Mutating a minibinder against bacteriochlorophyll 4-vinyl reductase

The target was bacteriochlorophyll 4-vinyl reductase from Alphaproteobacteria.

Target sequence: MNAAAHQGARIGPNAVLQLMAVLDRAEGRIVRDRVLAGLRLPAPDSGMIPEAEAIAAHRAVRAALPDRADGLLVAAGEATADYILRHRIPAPAKLVIRLLPGALGARLLARAIERHAWTFAGSGRFRVAGFAPLTFELVHNPLVTQGKTCLWHAAVFRRLFAALVWRGCRVEEVACAGLGAGHCRFLILPQ

Starting binder sequence: DELSEDDKEALEQIIKVFREYKKAIKKGEKNARENLIEQLEKLVFHLFENYPPDDDSAIGYDEAMKWLEENMDDEEKEVFEEIWREFDEN

Structure prediction before any mutation:
Amino acid sequence: MNAAAHQGARIGPNAVLQLMAVLDRAEGRIVRDRVLAGLRLPAPDSGMIPEAEAIAAHRAVRAALPDRADGLLVAAGEATADYILRHRIPAPAKLVIRLLPGALGARLLARAIERHAWTFAGSGRFRVAGFAPLTFELVHNPLVTQGKTCLWHAAVFRRLFAALVWRGCRVEEVACAGLGAGHCRFLILPQ
Amino acid sequence: DELSEDDKEALEQIIKVFREYKKAIKKGEKNARENLIEQLEKLVFHLFENYPPDDDSAIGYDEAMKWLEENMDDEEKEVFEEIWREFDEN
Repeated sequence: MNAAAHQGARIGPNAVLQLMAVLDRAEGRIVRDRVLAGLRLPAPDSGMIPEAEAIAAHRAVRAALPDRADGLLVAAGEATADYILRHRIPAPAKLVIRLLPGALGARLLARAIERHAWTFAGSGRFRVAGFAPLTFELVHNPLVTQGKTCLWHAAVFRRLFAALVWRGCRVEEVACAGLGAGHCRFLILPQ
Repeated sequence: DELSEDDKEALEQIIKVFREYKKAIKKGEKNARENLIEQLEKLVFHLFENYPPDDDSAIGYDEAMKWLEENMDDEEKEVFEEIWREFDEN
């Protein structure tokens, strides 16, 4: 365990805040409150939160709403990406990334994501594993679900790259710790 | 549909990076492409760290392309076209 992981594994609050918002819109406030009952939840202006709180929220949705959870987590990932685009990335940075050819813009966005990966990796380790094709690796992913691929992460990545680099972007998780691999590995593809 | 001063500053930095790339190519430097990519990465990191977030980036794309065409010399335009051909996979 390195010093950063020892200081308390924390994740950005949008892993929970956007899931809460999606639950409210899709299921209504009464269902949302019942699904998340008893959990410690971030305030809207919260800083980084313990990763355990995000883990608990994601698990609660899958436990309470097993037939809808995949769609809700995809929607939460998309909402997280939209929040990042609106509130975390400066306009000149978005312009530079969009202005350049797709492969180069993809590289720039990928390196920026890697630099800020502490916001979503928690106790895990994230890296850009390659560029032909663009490949992300997340080891010890705290939000992994046994038996499922990482739909929230894939949706965040797809939406960010679709907005800034490749409109038809497709993301494929080709190895997943939830399915028995040693890591989560995502291909980020132009189409 | 207008470029902010922050947007223009970023575009000026792109031109500067293109200028340095062309100089490196003229000198026969074998790592010119890697240095171009590295300089653009540093620019993006700088923009992330030194500019406030804001949701209005899509409005300036066409204006940014026009501004670049008007503010690049012929050699810089040639570099832009070369970069586009070399990195455009769609």

All structures and binding effects described here were computed, not measured.

1. The first round combined p.Asp6Gln, p.Leu11Asp, p.Glu41Gly and p.Glu89Ser. The binder's Leu11 had touched the target's Leu95, and Glu41 had lain against Leu108 and formed a salt bridge with Arg111. With these mutations, predicted association deteriorated sharply. Asp11 made no lasting contact and Gly41 only grazed Leu108. Losing both a hydrophobic contact and a charge pair probably contributed.

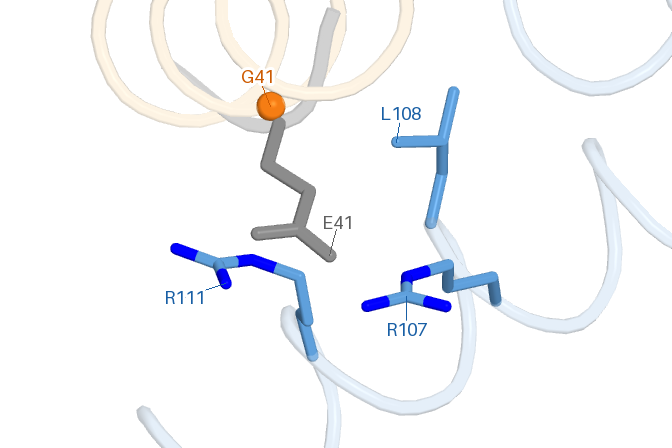
The binder's p.Glu41Gly is shown near Arg107, Leu108 and Arg111, with the old side chain gray, the new orange and target residues blue. Dashes in these pictures mark polar contacts in a single prediction; the text follows the consensus of the predictions, so the two can differ.

2. Next came p.Phe45Trp, p.Pro52Met, p.Asp56Tyr and p.Phe87Val. The binder's Phe45 had covered the target's Arg111, Ala112 and Arg115, while Phe87 had met Pro101 and Leu104. The binder was now predicted to bind far less readily. Trp45 kept only Arg115 and added His116, suggesting that the larger ring fitted differently. Tyr56 and Val87 gained contacts, to no overall benefit.

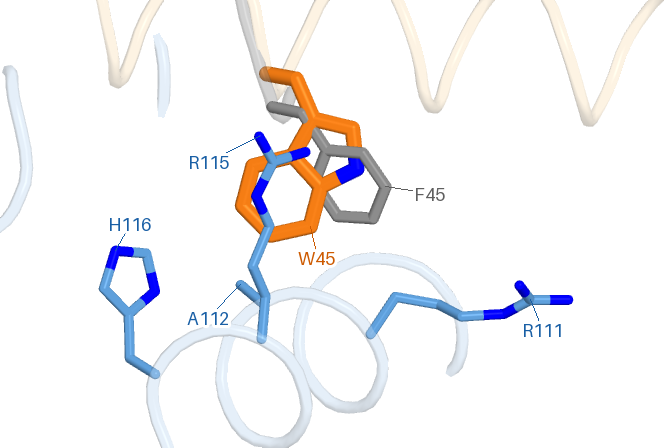
The mutation p.Phe45Trp is shown with the target's Arg111, Ala112, Arg115 and His116.

3. This round tried p.Glu41Tyr, p.Phe48Tyr, p.Pro53Gln and p.Tyr61Trp. The binder's Glu41 had paired with the target's Arg111, and Phe48 had rested against Ile89, Ala93 and Ala112. The set impaired modelled binding. Tyr41 still touched Arg111 but could not form a salt bridge. Tyr48 traded both alanines for Pro90 and His116, perhaps because its hydroxyl suited that nonpolar patch poorly.

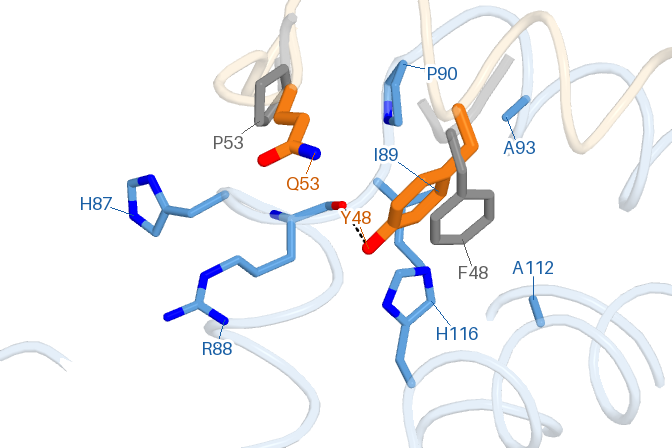
The mutations p.Phe48Tyr and p.Pro53Gln are shown with target residues including Arg88, Ile89, Pro90 and His116.

4. The mutations were p.Leu3Val, p.Asp7Glu, p.Asp55Leu and p.Phe87Leu. The binder's Asp7 had touched the target's Leu95, Asp55 had met Arg86, and Phe87 had spanned Pro101 and Leu104. With these changes, computed association weakened. Glu7 and Leu55 kept their partners, but Leu87 lost Pro101, as did the binder's Ile83. Thinner coverage of that proline may have mattered.

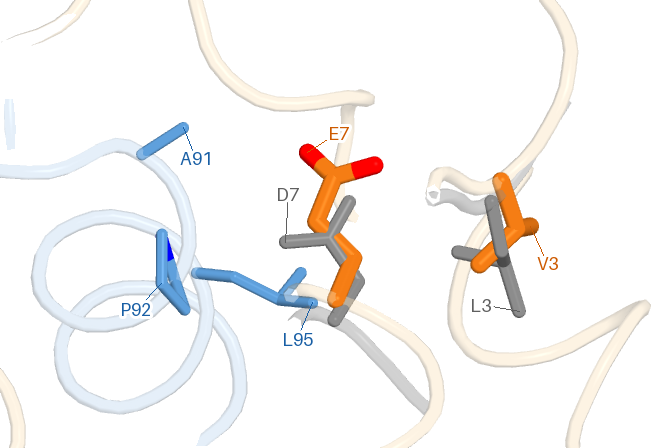
The mutations p.Asp7Glu and p.Leu3Val are shown with the target's Ala91, Pro92 and Leu95.

5. Here p.Phe45Trp returned with p.Asp55Glu, p.Ala58Gln and p.Leu68Ile. The binder's Phe45 had lain across the target's Arg111, Ala112 and Arg115, and Leu68 had grazed Leu99. This binder was expected to bind less readily. Ile68 settled against Leu99, but Trp45 retained only Arg115. Tryptophan had again given up Arg111 and Ala112, a plausible cost, though it was never tested alone.

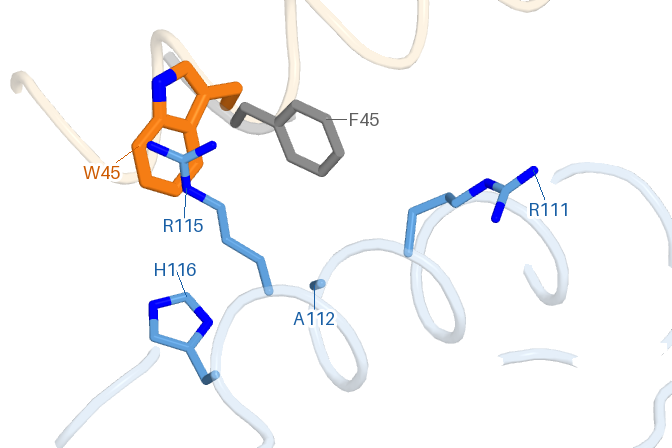
The mutation p.Phe45Trp is shown beside the target's Arg111, Ala112, Arg115 and His116.

6. This round paired p.Asp7Gln with p.Met72Leu. The binder's Asp7 had touched the target's Leu95, while Met72 had no stable partner. The pair improved predicted binding and was carried forward as the new incumbent. Gln7 still met Leu95 and Leu72 stayed off the interface, so the contacts did not explain the gain. A neutral amide may sit more comfortably beside leucine than a carboxylate does.

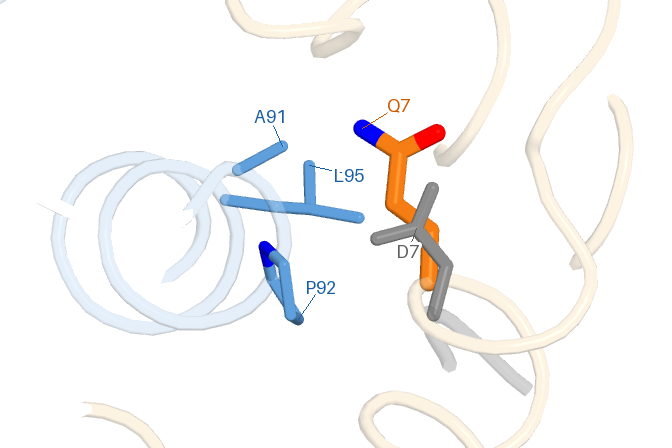
The mutation p.Asp7Gln is shown with the target's Ala91, Pro92 and Leu95.

7. Next were p.Phe48Met and p.Ser57Glu. In the incumbent, Phe48 had reached the target's Ile89, Pro90, Ala93, Ala112 and His116, while Ser57 had skimmed Ala91 and Lys94. With both mutations, modelled association seemed to hold, and the incumbent stayed. Met48 kept only Pro90, so the ring's broad reach appeared dispensable here. New target contacts from the binder's Gln7 and Val44 may have compensated.

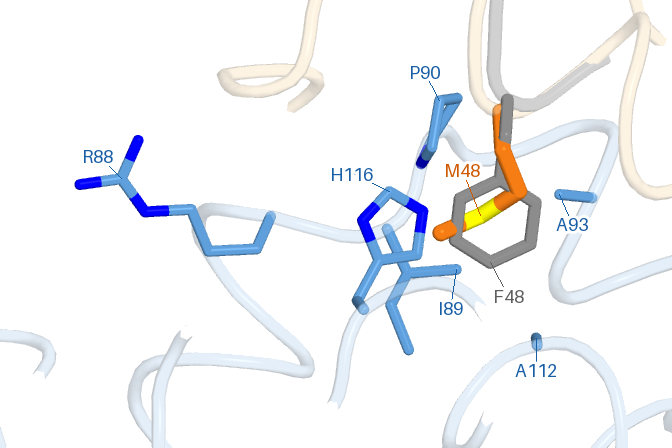
The mutation p.Phe48Met is shown with target residues including Ile89, Pro90, Ala93 and Ala112.

8. The round combined p.Ile37Phe and p.Leu47Ile. The binder's Ile37 had touched the target's Arg107, and Leu47 had met Pro92, Ala93 and Val96. The binder was predicted to bind about as before, and neither mutation was kept. Ile47 exchanged Val96 for Pro90. Phe37 added Leu108 and Arg111, but the binder's Glu41 and Val44 lost Leu108, suggesting that packing was merely redistributed.

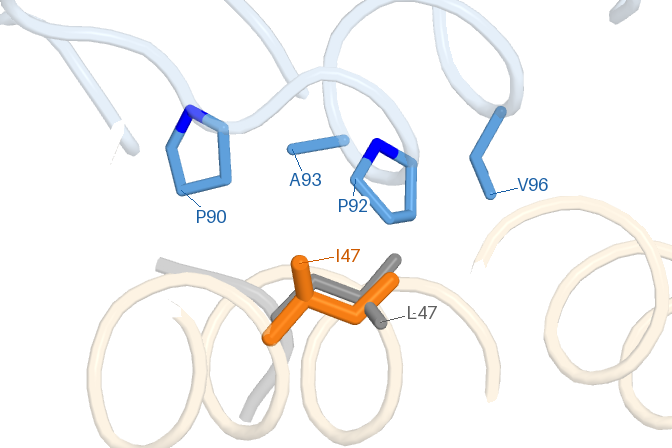
The mutation p.Leu47Ile is shown with the target's Pro90, Pro92, Ala93 and Val96.

9. This round introduced p.Lys22Ala, p.Pro53Ala, p.Asp55Pro and p.Trp84Phe. In the binder's loop, Pro53 had touched the target's His87 and Arg88, and Asp55 had hydrogen-bonded to Arg86 and His87. Trp84 had covered Leu99, Leu100 and Pro101. The set improved computed binding, and all four mutations entered the incumbent. Ala53 and Pro55 kept those loop partners, with packing replacing the hydrogen bonds, while Phe84 retained Leu100 and Pro101. Moving the proline may have favored a useful loop shape, but no mutation could be credited individually.

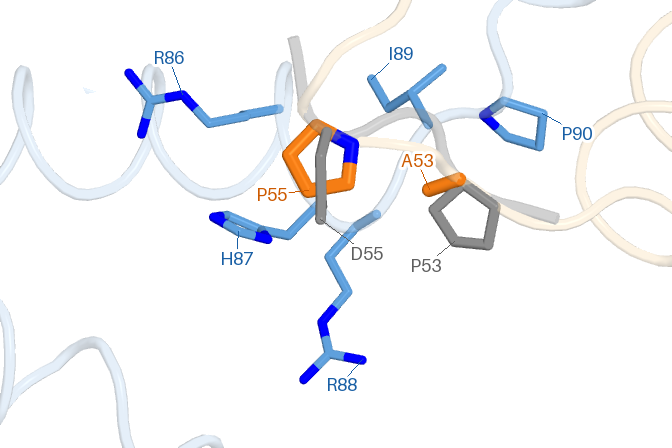
The mutations p.Pro53Ala and p.Asp55Pro are shown with the target's Arg86 through Pro90.

10. Next came p.Ile14Leu, p.Ile37Val, p.Ile59Val and p.Tyr61Val. The binder's Ile14 had touched the target's Val96; Ile59 had met Lys94, Leu95 and Arg98; and Tyr61 had covered Arg98 and Leu99. With these mutations, predicted association held without displacing the incumbent. Val59 traded Arg98 for Ala91, Val61 lost Leu99, and Leu14 made only light contacts. These positions apparently tolerated other nonpolar shapes.

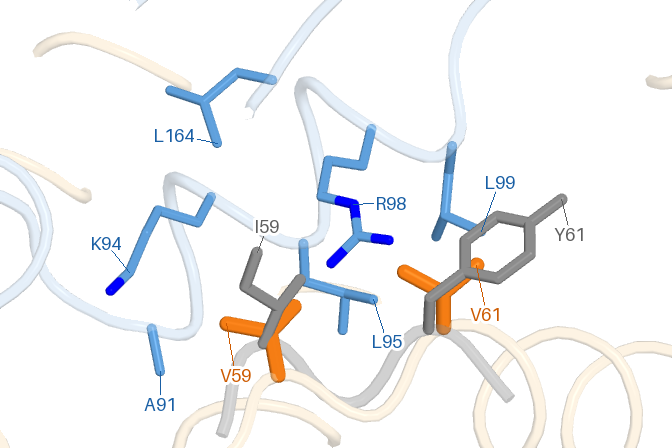
The mutations p.Ile59Val and p.Tyr61Val are shown with target residues including Lys94, Leu95, Arg98 and Leu99.

11. This round paired p.Leu11Tyr with p.Ala53Phe. The binder's Leu11 had rested on the target's Leu95, and Ala53 on His87 and Arg88. The binder was now expected to bind less readily. Phe53 added Ile89 and Pro90, but Tyr11 left Leu95 and only brushed Leu99. The added loop contacts may not have repaid that loss.

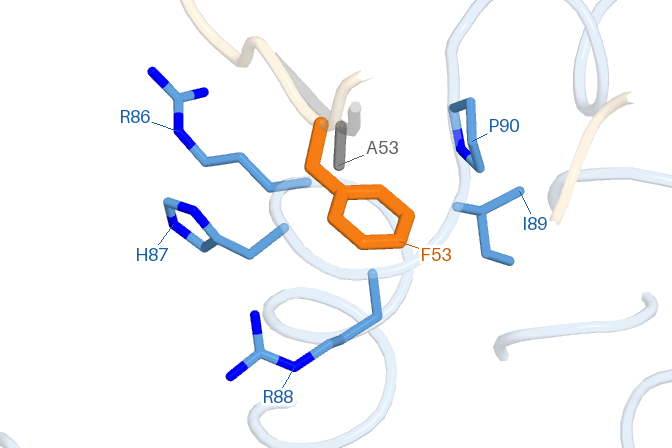
The mutation p.Ala53Phe is shown with the target's Arg86 through Pro90.

12. The same binder positions received p.Leu11Phe and p.Ala53Val, replacing residues that had touched the target's Leu95 and its His87 and Arg88, respectively. The pair impaired modelled binding. Val53 added Ile89 and Pro90, while Phe11 moved to Leu99. Every replacement of Leu11 had lost Leu95, which suggested that this contact mattered, although crowding at position 53 could also explain these two rounds.

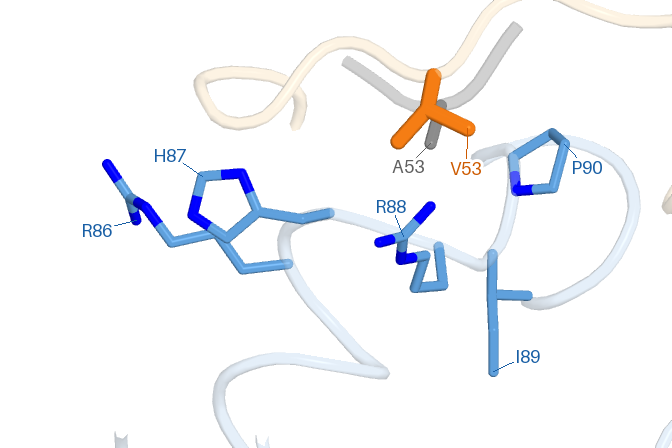
The mutation p.Ala53Val is shown with the target's Arg86 through Pro90.

13. The mutations were p.Ala10Leu, p.Ile37Leu, p.Phe48Tyr and p.Phe84Leu. The binder's Ala10 had grazed the target's Pro92 and Val96; Phe48 had met Ile89, Ala93, Ile97 and Ala112; and Phe84 had covered Leu100 and Pro101. With this set, predicted association deteriorated greatly. No reliable bound arrangement emerged, so new contacts could not be read. Added bulk at position 10 or a hydroxyl at 48 might have disturbed the fit.

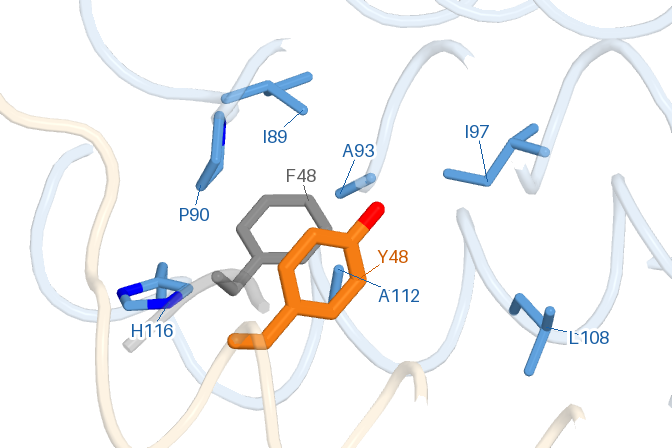
The mutation p.Phe48Tyr is shown with target residues including Ile89, Ala93, Ile97 and Ala112.

14. This round tried p.Ile37Leu, p.Leu40Arg, p.Phe84Asp and p.Asp88Glu. The binder's Leu40 had nestled against the target's Leu100, Leu104 and Leu108; Phe84 had met Leu100 and Pro101; and Asp88 had hydrogen-bonded to the Gly102 backbone. The binder was predicted to bind far less readily, and its placement was too uncertain to assign contacts. Putting charges on a leucine-rich surface was a likely cause, since burying them sacrifices favorable interactions with water.

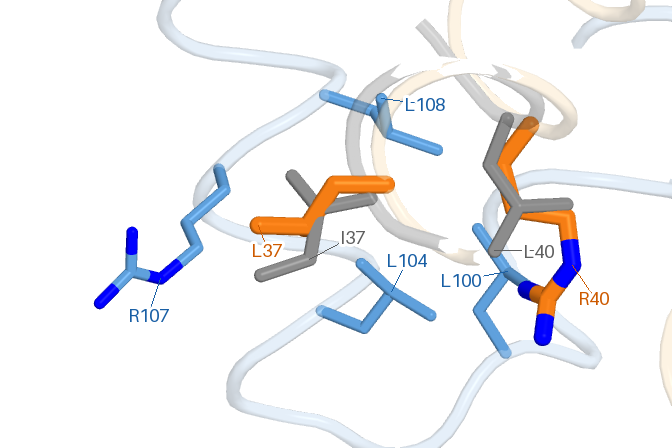
The mutations p.Leu40Arg and p.Ile37Leu are shown with the target's Leu100, Leu104, Arg107 and Leu108.

15. This round combined p.Ile14Leu, p.Pro55Gly, p.Ser57Asp and p.Val79Ala. The binder's Ile14 had touched the target's Val96, Pro55 had met Arg86 and His87, and Ser57 had skimmed Ala91. The set left computed binding about unchanged and was not kept. Gly55 hydrogen-bonded to Arg86 through its backbone, and Asp57 formed a salt bridge with it. Packing lost at the target's Val96 and Ile97 may have offset these gains.

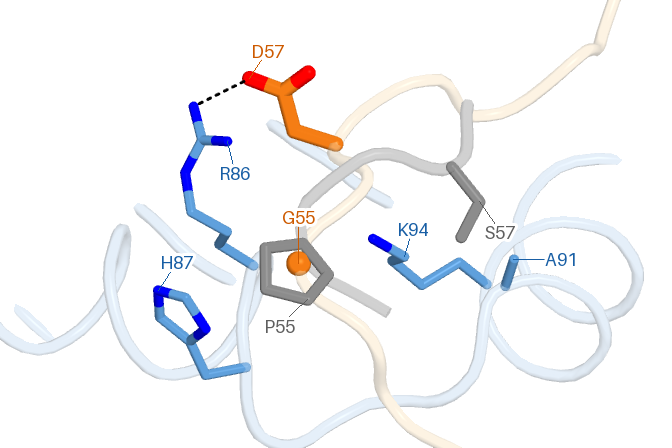
The mutations p.Pro55Gly and p.Ser57Asp are shown with the target's Arg86, His87, Ala91 and Lys94.

The best design came from round 9 and carried p.Asp7Gln, p.Lys22Ala, p.Pro53Ala, p.Asp55Pro, p.Met72Leu and p.Trp84Phe. Its interface was confidently modelled, and it was predicted to bind better than the start.

Final binder sequence: DELSEDQKEALEQIIKVFREYAKAIKKGEKNARENLIEQLEKLVFHLFENYPADPDSAIGYDEAMKWLEENLDDEEKEVFEEIFREFDEN

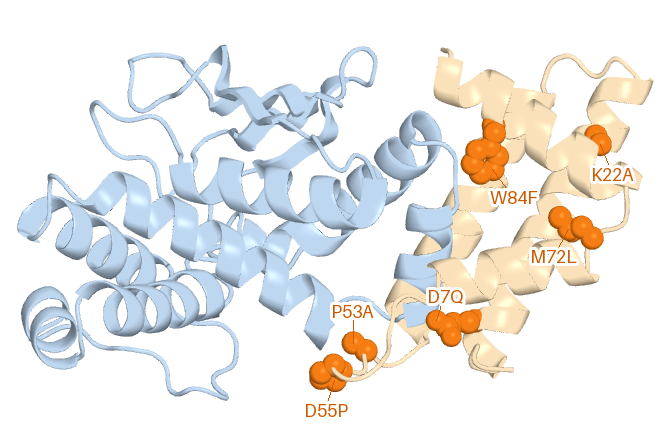
The final complex is shown with the target pale blue, the binder pale orange and the mutated side chains as orange spheres.

The predictions favored nonpolar coverage of the target from Ile89 to Ala112. On the binder, that meant Leu11 against Leu95, Leu40 against the leucine cluster, Val44 and Leu47 around Val96, phenylalanine or methionine at 48, and phenylalanines at 84 and 87 over Pro101. Alongside these, the best design paired Glu41 with the target's Arg107 and Arg111 and Glu49 with Arg115, with Phe45 between them. It also had neutral Gln7, and compact Ala53 and Pro55 against the target's Arg86 to Arg88.

Because mutations came in groups, the cautions remained inferences. The predictions disfavored designs with charges at binder positions 11, 40 or 84, aromatic rings at 11, tryptophan at 45, tyrosine at 48, or no acidic side chain at 41. Extra contacts alone did not reliably improve predicted binding.